Substitutions in a nanobody against an Mrr-like domain protein

The target is the bacterial restriction system protein Mrr-like N-terminal domain-containing protein.

Target sequence: MAVRDVLRDWLVEALESLGGSGSVLEVSQEVWRLHQREIESAGDLLYTWQYDLRWAATVLRKTGVLADNSRGEPWTLARAGRARVE

Starting nanobody, numbered sequentially along the chain: QVQLVESGGGLVQAGGSLRLSCAASGSTFIINVMGWYRQAPGKQRELVAVIAKNGSAVYADSVEGRSTISSDNAKNTVYLQLSSLKPEDTAVYYCNADVGPNWWDPDDDEYWGQGTQVTVSS

Here is the predicted structure of the unmutated complex.
């Protein structure tokens, strides 16, 4: 698995862990909590993972995995990927 | 302000190949994600392929295995190689880019090209 691609998977995992939605900060903290050892041991990833995460979010919005969001709003899994409370 | 200019479209017979190019130009900007969408007459615009600055790429199922997206970051240019073309690939192909003033701002602005026609005859 290419290191540059893994942040897409980790972003989805983090959002699922957060109940389907999270701010950039919340998602970053959750990715770190879940994958700190992998990030610290993968050479360049320690320095690039936050860039990779943001690029992954943009790609996932374009593919429909993440819902569109307004500037400053949280990243949210598209409707098919989250539970509805109402 | 960023301008996206597509090239490489045209008429090709089924089974043939085309290479689409999209060059970004303008004032100071950082391109984070570029890609291609297409729209056939009377259909919704659909994603074809996208590539992030780090080289990570995603393809629509309809073109996976028959397309390759690549980028030349020094030229702010993205390429889409289409092969084994089918009549259903006929569409206007639009370049798309997510552009920000810096790498750390997650809220990019989205830009579109004018489109280039691809027509695949049987």
């Amino acid at each position: 698995m290419a290191v540059r691609d893994v942040l897409r998977d980790w972003l989805v995992e983090a959002l699922e862990s957060l109940g389907g939605s999270g701010s950039v900060l919340e998602v970053s903290q959750e990715v770190w909590r879940l994958h700190q050892r992998e990030i610290e041991s993968a050479g360049d990833l320690l320095y690039t993972w936050q860039y990779d995460l943001r690029w992954a979010a943009t790609v996932l919005r374009k593919t429909g995995v993440l819902a569109d969001n307004s500037r400053g709003e949280p990243w949210t899994l598209a409707r098919a990927g989250r539970a509805r409370v109402e | 302000q960023v301008q996206l200019v597509e090239s490489g479209g045209g008429l090709v017979q089924a089974g043939g190949s085309l290479r689409l190019s999209c060059a970004a130009s303008g004032s100071t900007f950082i391109i984070n994600v570029m890609g291609w969408y297409r729209q056939a007459p009377g259909k919704q615009r659909e994603l074809v392929a996208v590539i992030a600055k780090n080289g990570s790429a995603v393809y629509a199922d309809s073109v996976e295995g028959r397309s390759t997206i690549s980028s030349d970051n020094a030229k702010n240019t993205v390429y889409l190689q289409l092969s084994s073309l089918k009549p259903e690939d006929t569409a206007v192909y639009y370049c798309n880019a997510d552009v920000g003033p810096n790498w750390w701002d997650p809220d990019d602005d989205e830009y579109w090209g004018q489109g280039t026609q691809v027509t695949v005859s049987s």

All structures and outcomes here are computed predictions, not laboratory measurements.

Problem. The starting nanobody is the first baseline. Its CDR1 residue Asn32 hydrogen-bonds to and rests against target Trp55. Suppose N32A were introduced. What would happen to binding?

Solution. Probably little change is to be expected, and the baseline stays. Ala32 only grazes target Trp55, and binder Ala52 loses that ring, but a new hydrogen bond from binder Asp108 to target Thr58 may compensate.

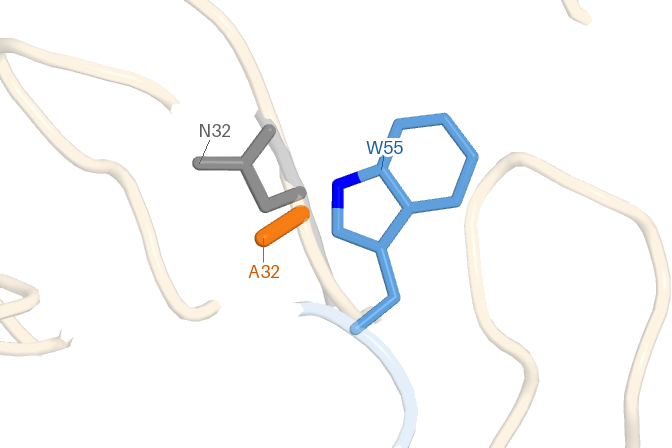
N32A is shown with the old side chain gray, the new one orange and target Trp55 blue. These views use one predicted model apiece and draw its polar contacts as dashes; the text goes by what most predictions agree on, which may be fewer bonds.

Problem. In CDR3, Trp103 lies against target Tyr51. Does W103L compromise binding relative to the baseline?

Solution. No, predicted binding roughly matches the baseline, which is retained. Leucine still meets target Tyr51, suggesting that this contact does not require a large aromatic ring.

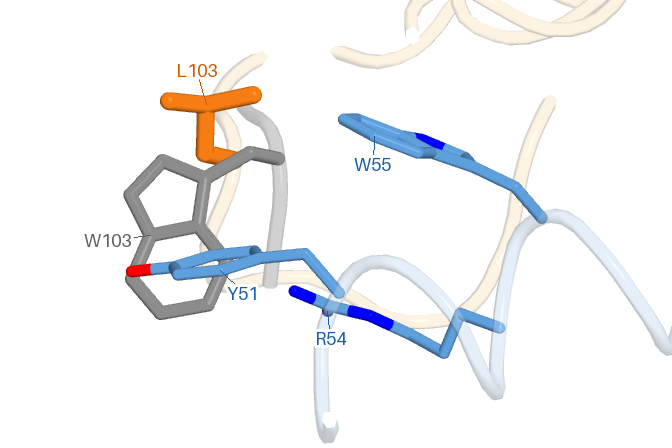
W103L is shown with target Tyr51, Arg54 and Trp55.

Problem. Gly55 in CDR2 just brushes target Arg4. Is binding gained or reduced with G55P?

Solution. Predicted binding is reduced, so glycine stays. The design cannot be placed reliably on the target, leaving no contacts to interpret. Proline may restrict a backbone shape that the loop needs.

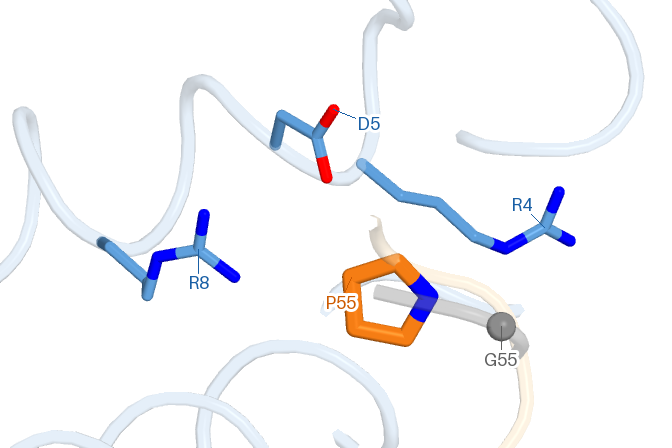
G55P is shown with target Arg4, Asp5 and Arg8.

Problem. Val33 in CDR1 nestles against Thr58, Val59 and Lys62 on a target helix. Weaker or stronger: the binder with V33S?

Solution. Weaker, as modelled, and the substitution is dropped. The binder shifts, Ser33 meets target Trp55 instead, and binder Asn32 loses its hold on that ring. A small polar group probably cannot replace valine's nonpolar fit against the helix.

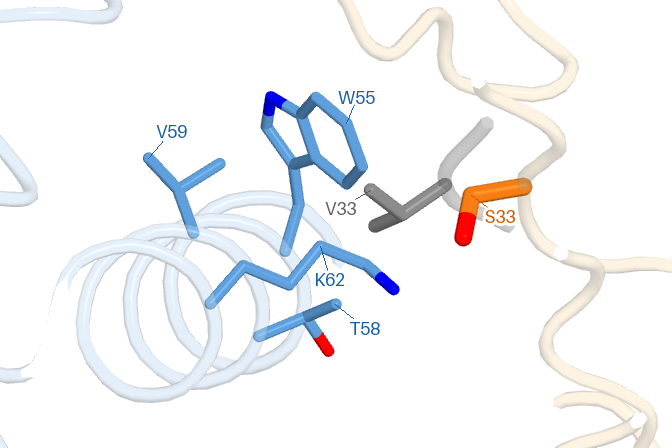
V33S is shown with target Trp55, Thr58, Val59 and Lys62.

Problem. Alanine would put a single methyl group where binder Val33 meets those same helix residues. Would V33A disrupt binding?

Solution. Yes, binding is predicted to suffer, and no dependable bound arrangement emerges. Valine stays. Since serine and alanine both fall short, its branched bulk seems to matter.

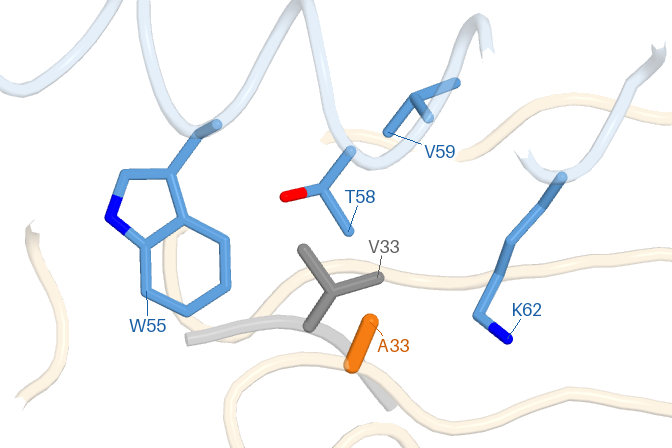
V33A is shown with target Trp55, Thr58, Val59 and Lys62.

Problem. In CDR3, Asn96 hydrogen-bonds to target Lys62, while Asp98 forms a salt bridge with that lysine and touches target Thr58. Does the design with N96S and D98E represent an improvement?

Solution. No, it is a predicted regression, and neither substitution is kept. Its placement is too uncertain to assign contacts. Shortening one partner of the lysine while lengthening another may spoil their geometry, though either change alone could be responsible.

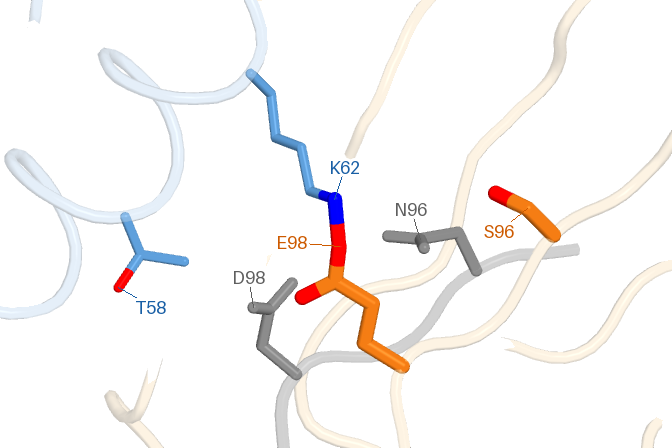
N96S and D98E are shown with target Thr58 and Lys62.

Problem. Lys53 in CDR2 leans on target Trp55, and binder Asp98 engages target Thr58 and Lys62. Suppose K53R and D98N were introduced together. What would happen to binding?

Solution. It is expected to improve, and both substitutions enter the baseline. Arg53 still leans on target Trp55, while Asn98 keeps the threonine contact and trades the salt bridge for a hydrogen bond to the lysine. Arginine's flat guanidinium group may suit the aromatic ring, but the two effects cannot be separated.

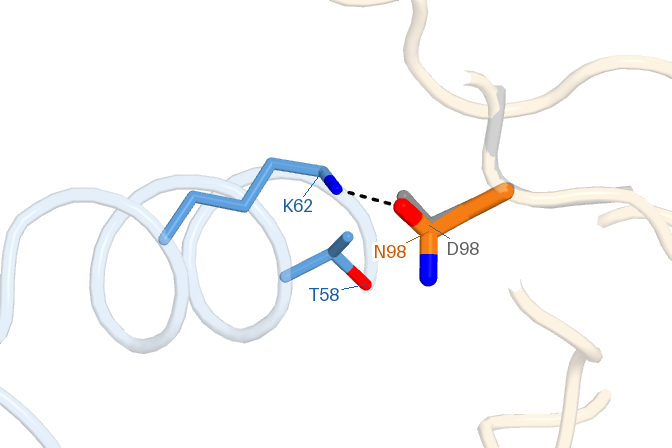
D98N is shown with target Thr58 and Lys62.

Problem. Asp108 in CDR3 makes only glancing contact with target Thr58 and Arg71. Does D108T compromise binding relative to the baseline?

Solution. No, it is a predicted improvement and is carried forward. Thr108 hardly reaches target Thr58, but binder Tyr37 and Asn98 now press against target Lys62, and binder Trp104 against target Gln50. The benefit is probably indirect, arising from how CDR3 settles.

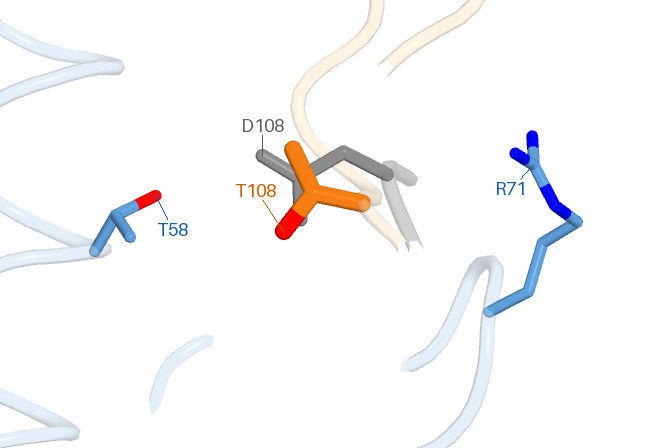
D108T is shown with target Thr58 and Arg71.

Problem. Ala57 in CDR2 skims target Asp5 and Arg8. Is binding gained or reduced with A57P?

Solution. Neither; computed binding is about the same, so alanine remains. Pro57 adds a backbone hydrogen bond to target Arg8, showing that an extra contact need not bring a net gain.

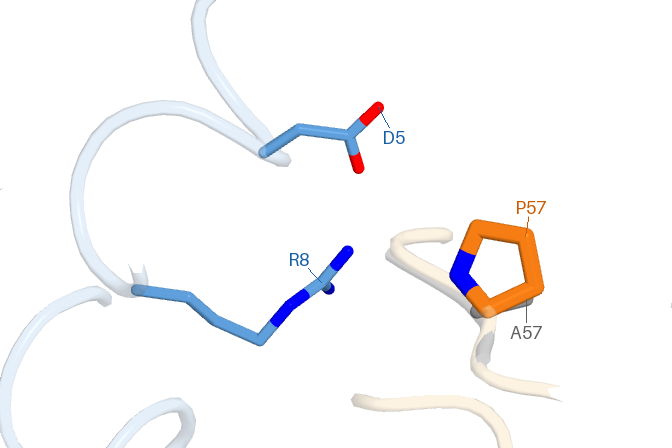
A57P is shown with target Asp5 and Arg8.

Problem. Pro106 in CDR3 sits against target Val24. Weaker or stronger: the binder with P106D?

Solution. Weaker, by prediction, so proline stays. Asp106 meets target Arg54 instead. Although binder Trp103 gains a backbone hydrogen bond to target Trp55, the packing that arrived with D108T disappears. Proline probably both suits the nonpolar valine and braces the loop.

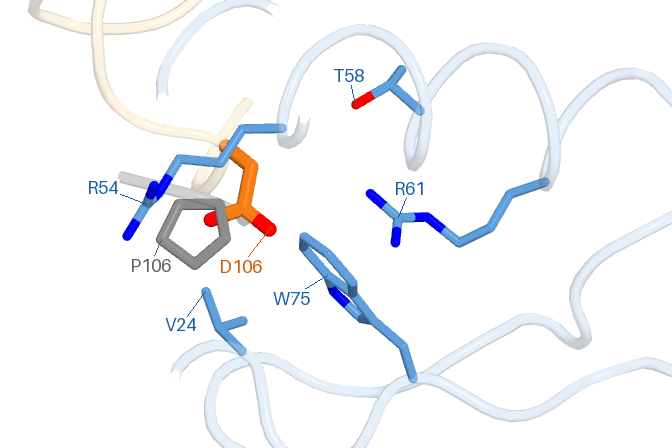
P106D is shown with target Val24, Arg54, Thr58, Arg61 and Trp75.

Problem. In the current baseline, binder Asn32 rests on target Trp55 without a hydrogen bond. Would N32A disrupt binding here?

Solution. No, it enhances predicted binding and joins the baseline. Ala32 scarcely touches the ring, while framework Tyr37 gains a hydrogen bond to target Lys62. This substitution made little difference earlier; perhaps asparagine is cheaper to remove once its own hydrogen bond is gone.

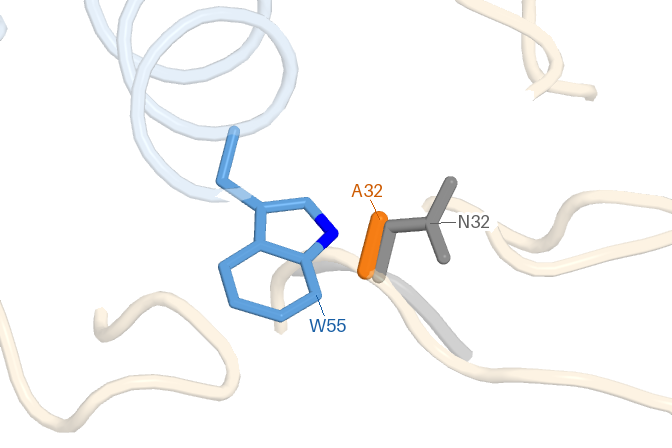
N32A is shown with target Trp55.

Problem. Binder Asn98 fits against target Thr58 and Lys62 and hydrogen-bonds to the latter. Does the N98S design represent an improvement?

Solution. No, modelled binding regresses, and asparagine is retained. Ser98 keeps the hydrogen bond but loses the packing, and binder Tyr37 lets go of target Lys62. Serine seems too short to support this cluster.

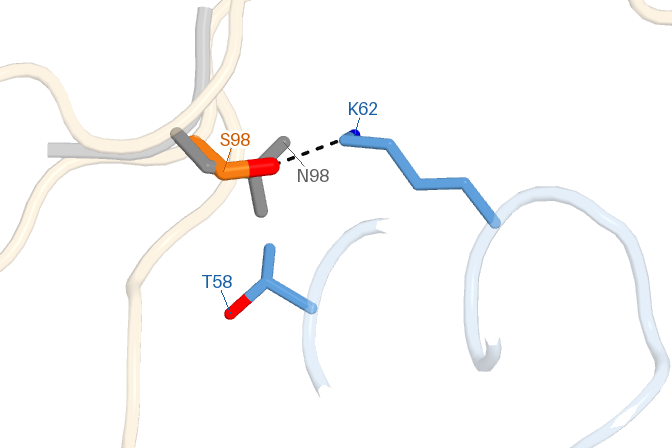
N98S is shown with target Thr58 and Lys62.

Problem. Binder Gly55 still has only marginal contact with target Arg4. Suppose G55S were introduced. What would happen to binding?

Solution. It is predicted to weaken greatly, so the baseline stands. The binder shifts, and Ser55 merely skims target Ala2, Arg4, Asp5 and Arg8. Neighbouring Ser56 gains backbone hydrogen bonds, but those from binder Asn54 to target Asp52 and binder Tyr37 to target Lys62 break. As with proline, the loop may lose a conformation that glycine permits.

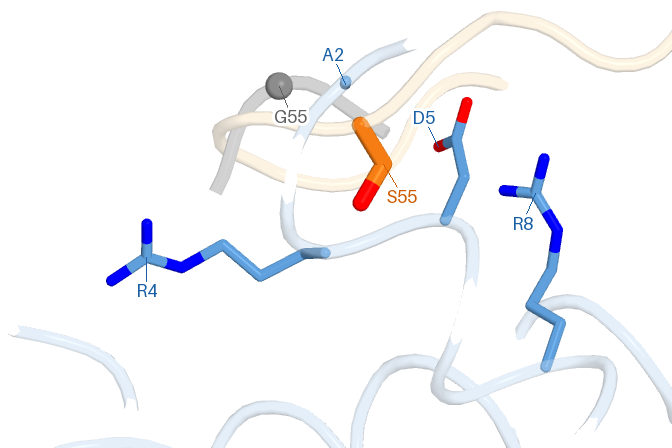
G55S is shown with target Ala2, Arg4, Asp5 and Arg8.

Problem. Binder Trp103 now contacts both Tyr51 and Trp55 of the target. Does W103P compromise binding relative to the baseline?

Solution. No, predicted binding improves, and the substitution is adopted. Pro103 retains only the tyrosine contact, so contacts alone do not explain the gain. Since leucine made little difference earlier, proline's stiffening of CDR3 is a plausible cause.

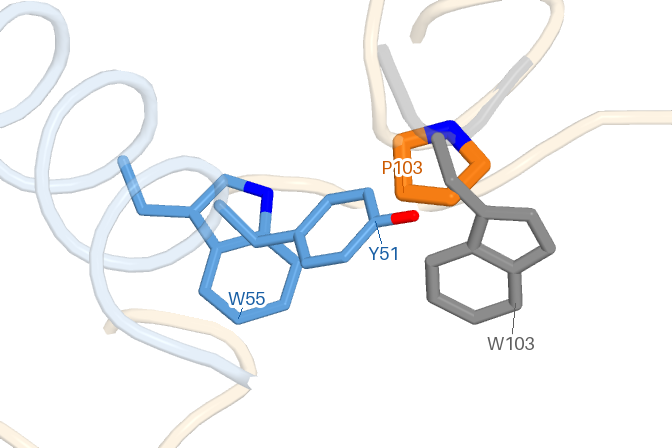
W103P is shown with target Tyr51 and Trp55.

Problem. Binder Ala32 lightly touches target Trp55, as binder Gly55 does target Arg4. Is binding gained or reduced with A32P and G55K together?

Solution. It is sharply reduced in the prediction, and both are discarded. Pro32 meets target Trp55 and Lys55 meets target Val3, but the binder moves, separating its Val33 from target Thr58 and its Tyr37 from target Lys62. Losing glycine is a likely cause given the earlier designs, though proline may contribute.

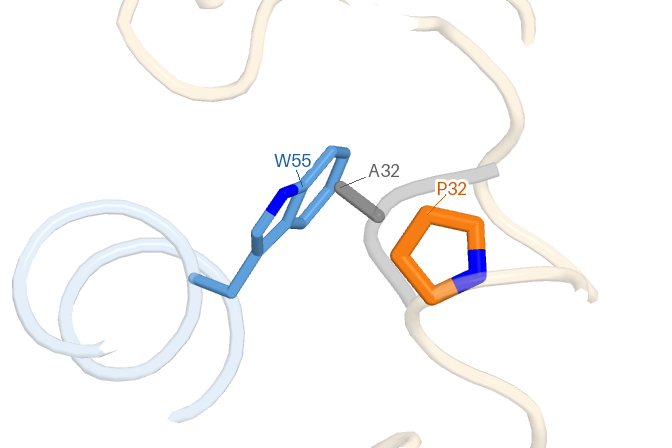
A32P is shown with target Trp55.

Problem. Val58 in CDR2 tucks against target Arg8, Val59 and Thr63. Weaker or stronger: the binder with V58E?

Solution. Weaker, as computed, so valine stays. Glu58 forms a salt bridge with target Arg8 and still reaches target Thr63, but loses target Val59. The charge pair apparently does not repay the lost nonpolar contact.

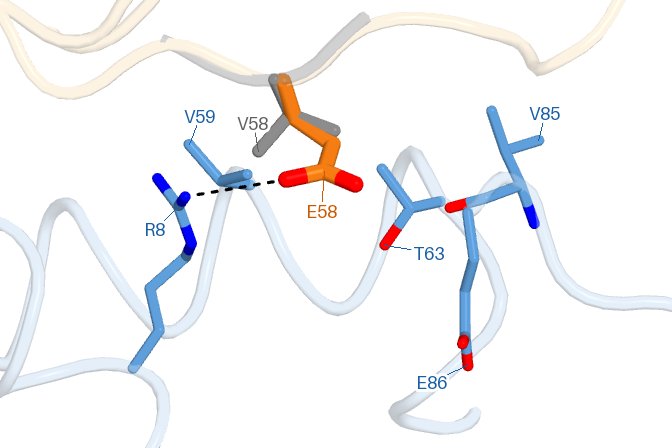
V58E is shown with target Arg8, Val59, Thr63, Val85 and Glu86.

Problem. Binder Ala32 grazes target Trp55, while binder Asn98 lies against target Thr58 and Lys62, hydrogen-bonding to the lysine. Would A32G with N98D disrupt binding?

Solution. Yes, predicted binding is severely disrupted, and neither is kept. Gly32 still grazes the ring and Asp98 restores the salt bridge, yet framework Tyr37 and Leu47 stop packing against target Lys62, and binder Arg53 leaves target Trp55. A looser CDR1, the restored charge or both may be responsible.

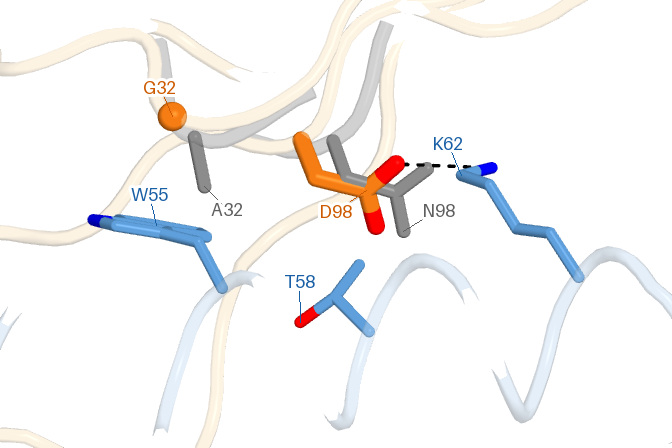
A32G and N98D are shown with target Trp55, Thr58 and Lys62.

The best design overall carries N32A, K53R, D98N, W103P and D108T. It is predicted to bind far better than the starting nanobody, with a confidently modelled interface.

Final sequence: QVQLVESGGGLVQAGGSLRLSCAASGSTFIIAVMGWYRQAPGKQRELVAVIARNGSAVYADSVEGRSTISSDNAKNTVYLQLSSLKPEDTAVYYCNANVGPNPWDPDTDEYWGQGTQVTVSS

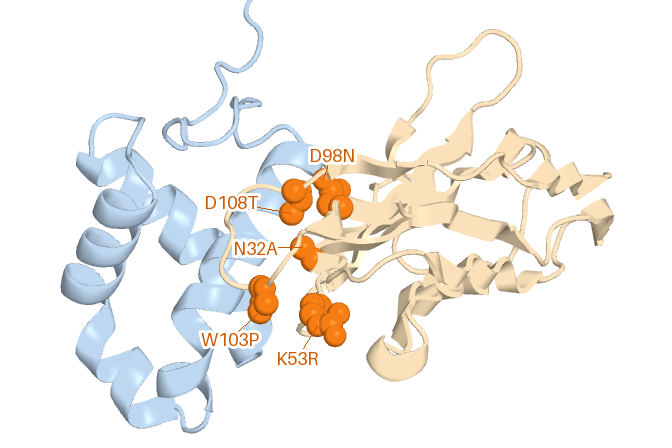
The final complex is shown with the target pale blue, the binder pale orange and the substituted side chains as orange spheres.

The predictions favor a binder that surrounds target Lys62 with both packing and polar partners: framework Tyr37 and Leu47, hydrogen-bonding Asn96 and Asn98, and acidic Glu110. They also favor branched nonpolar side chains at binder positions 33 and 58, covering target Val59. In CDR2, Arg53 lies on target Trp55, while Asn54 and Ser56 supply hydrogen bonds on either side of a glycine best left alone. Small alanine suits binder position 32 in the final setting. In CDR3, prolines at 103 and 106 meet target Tyr51 and Val24, Trp104 lies along the target helix, Asp105 and Asp107 pair with target Arg71, and neutral threonine is preferred to aspartate at 108.

The predictions argue against replacing binder Gly55, shrinking binder Val33 or Asn98, and trading the nonpolar contacts of binder Val58 or Pro106 for acidic groups, even when a salt bridge results.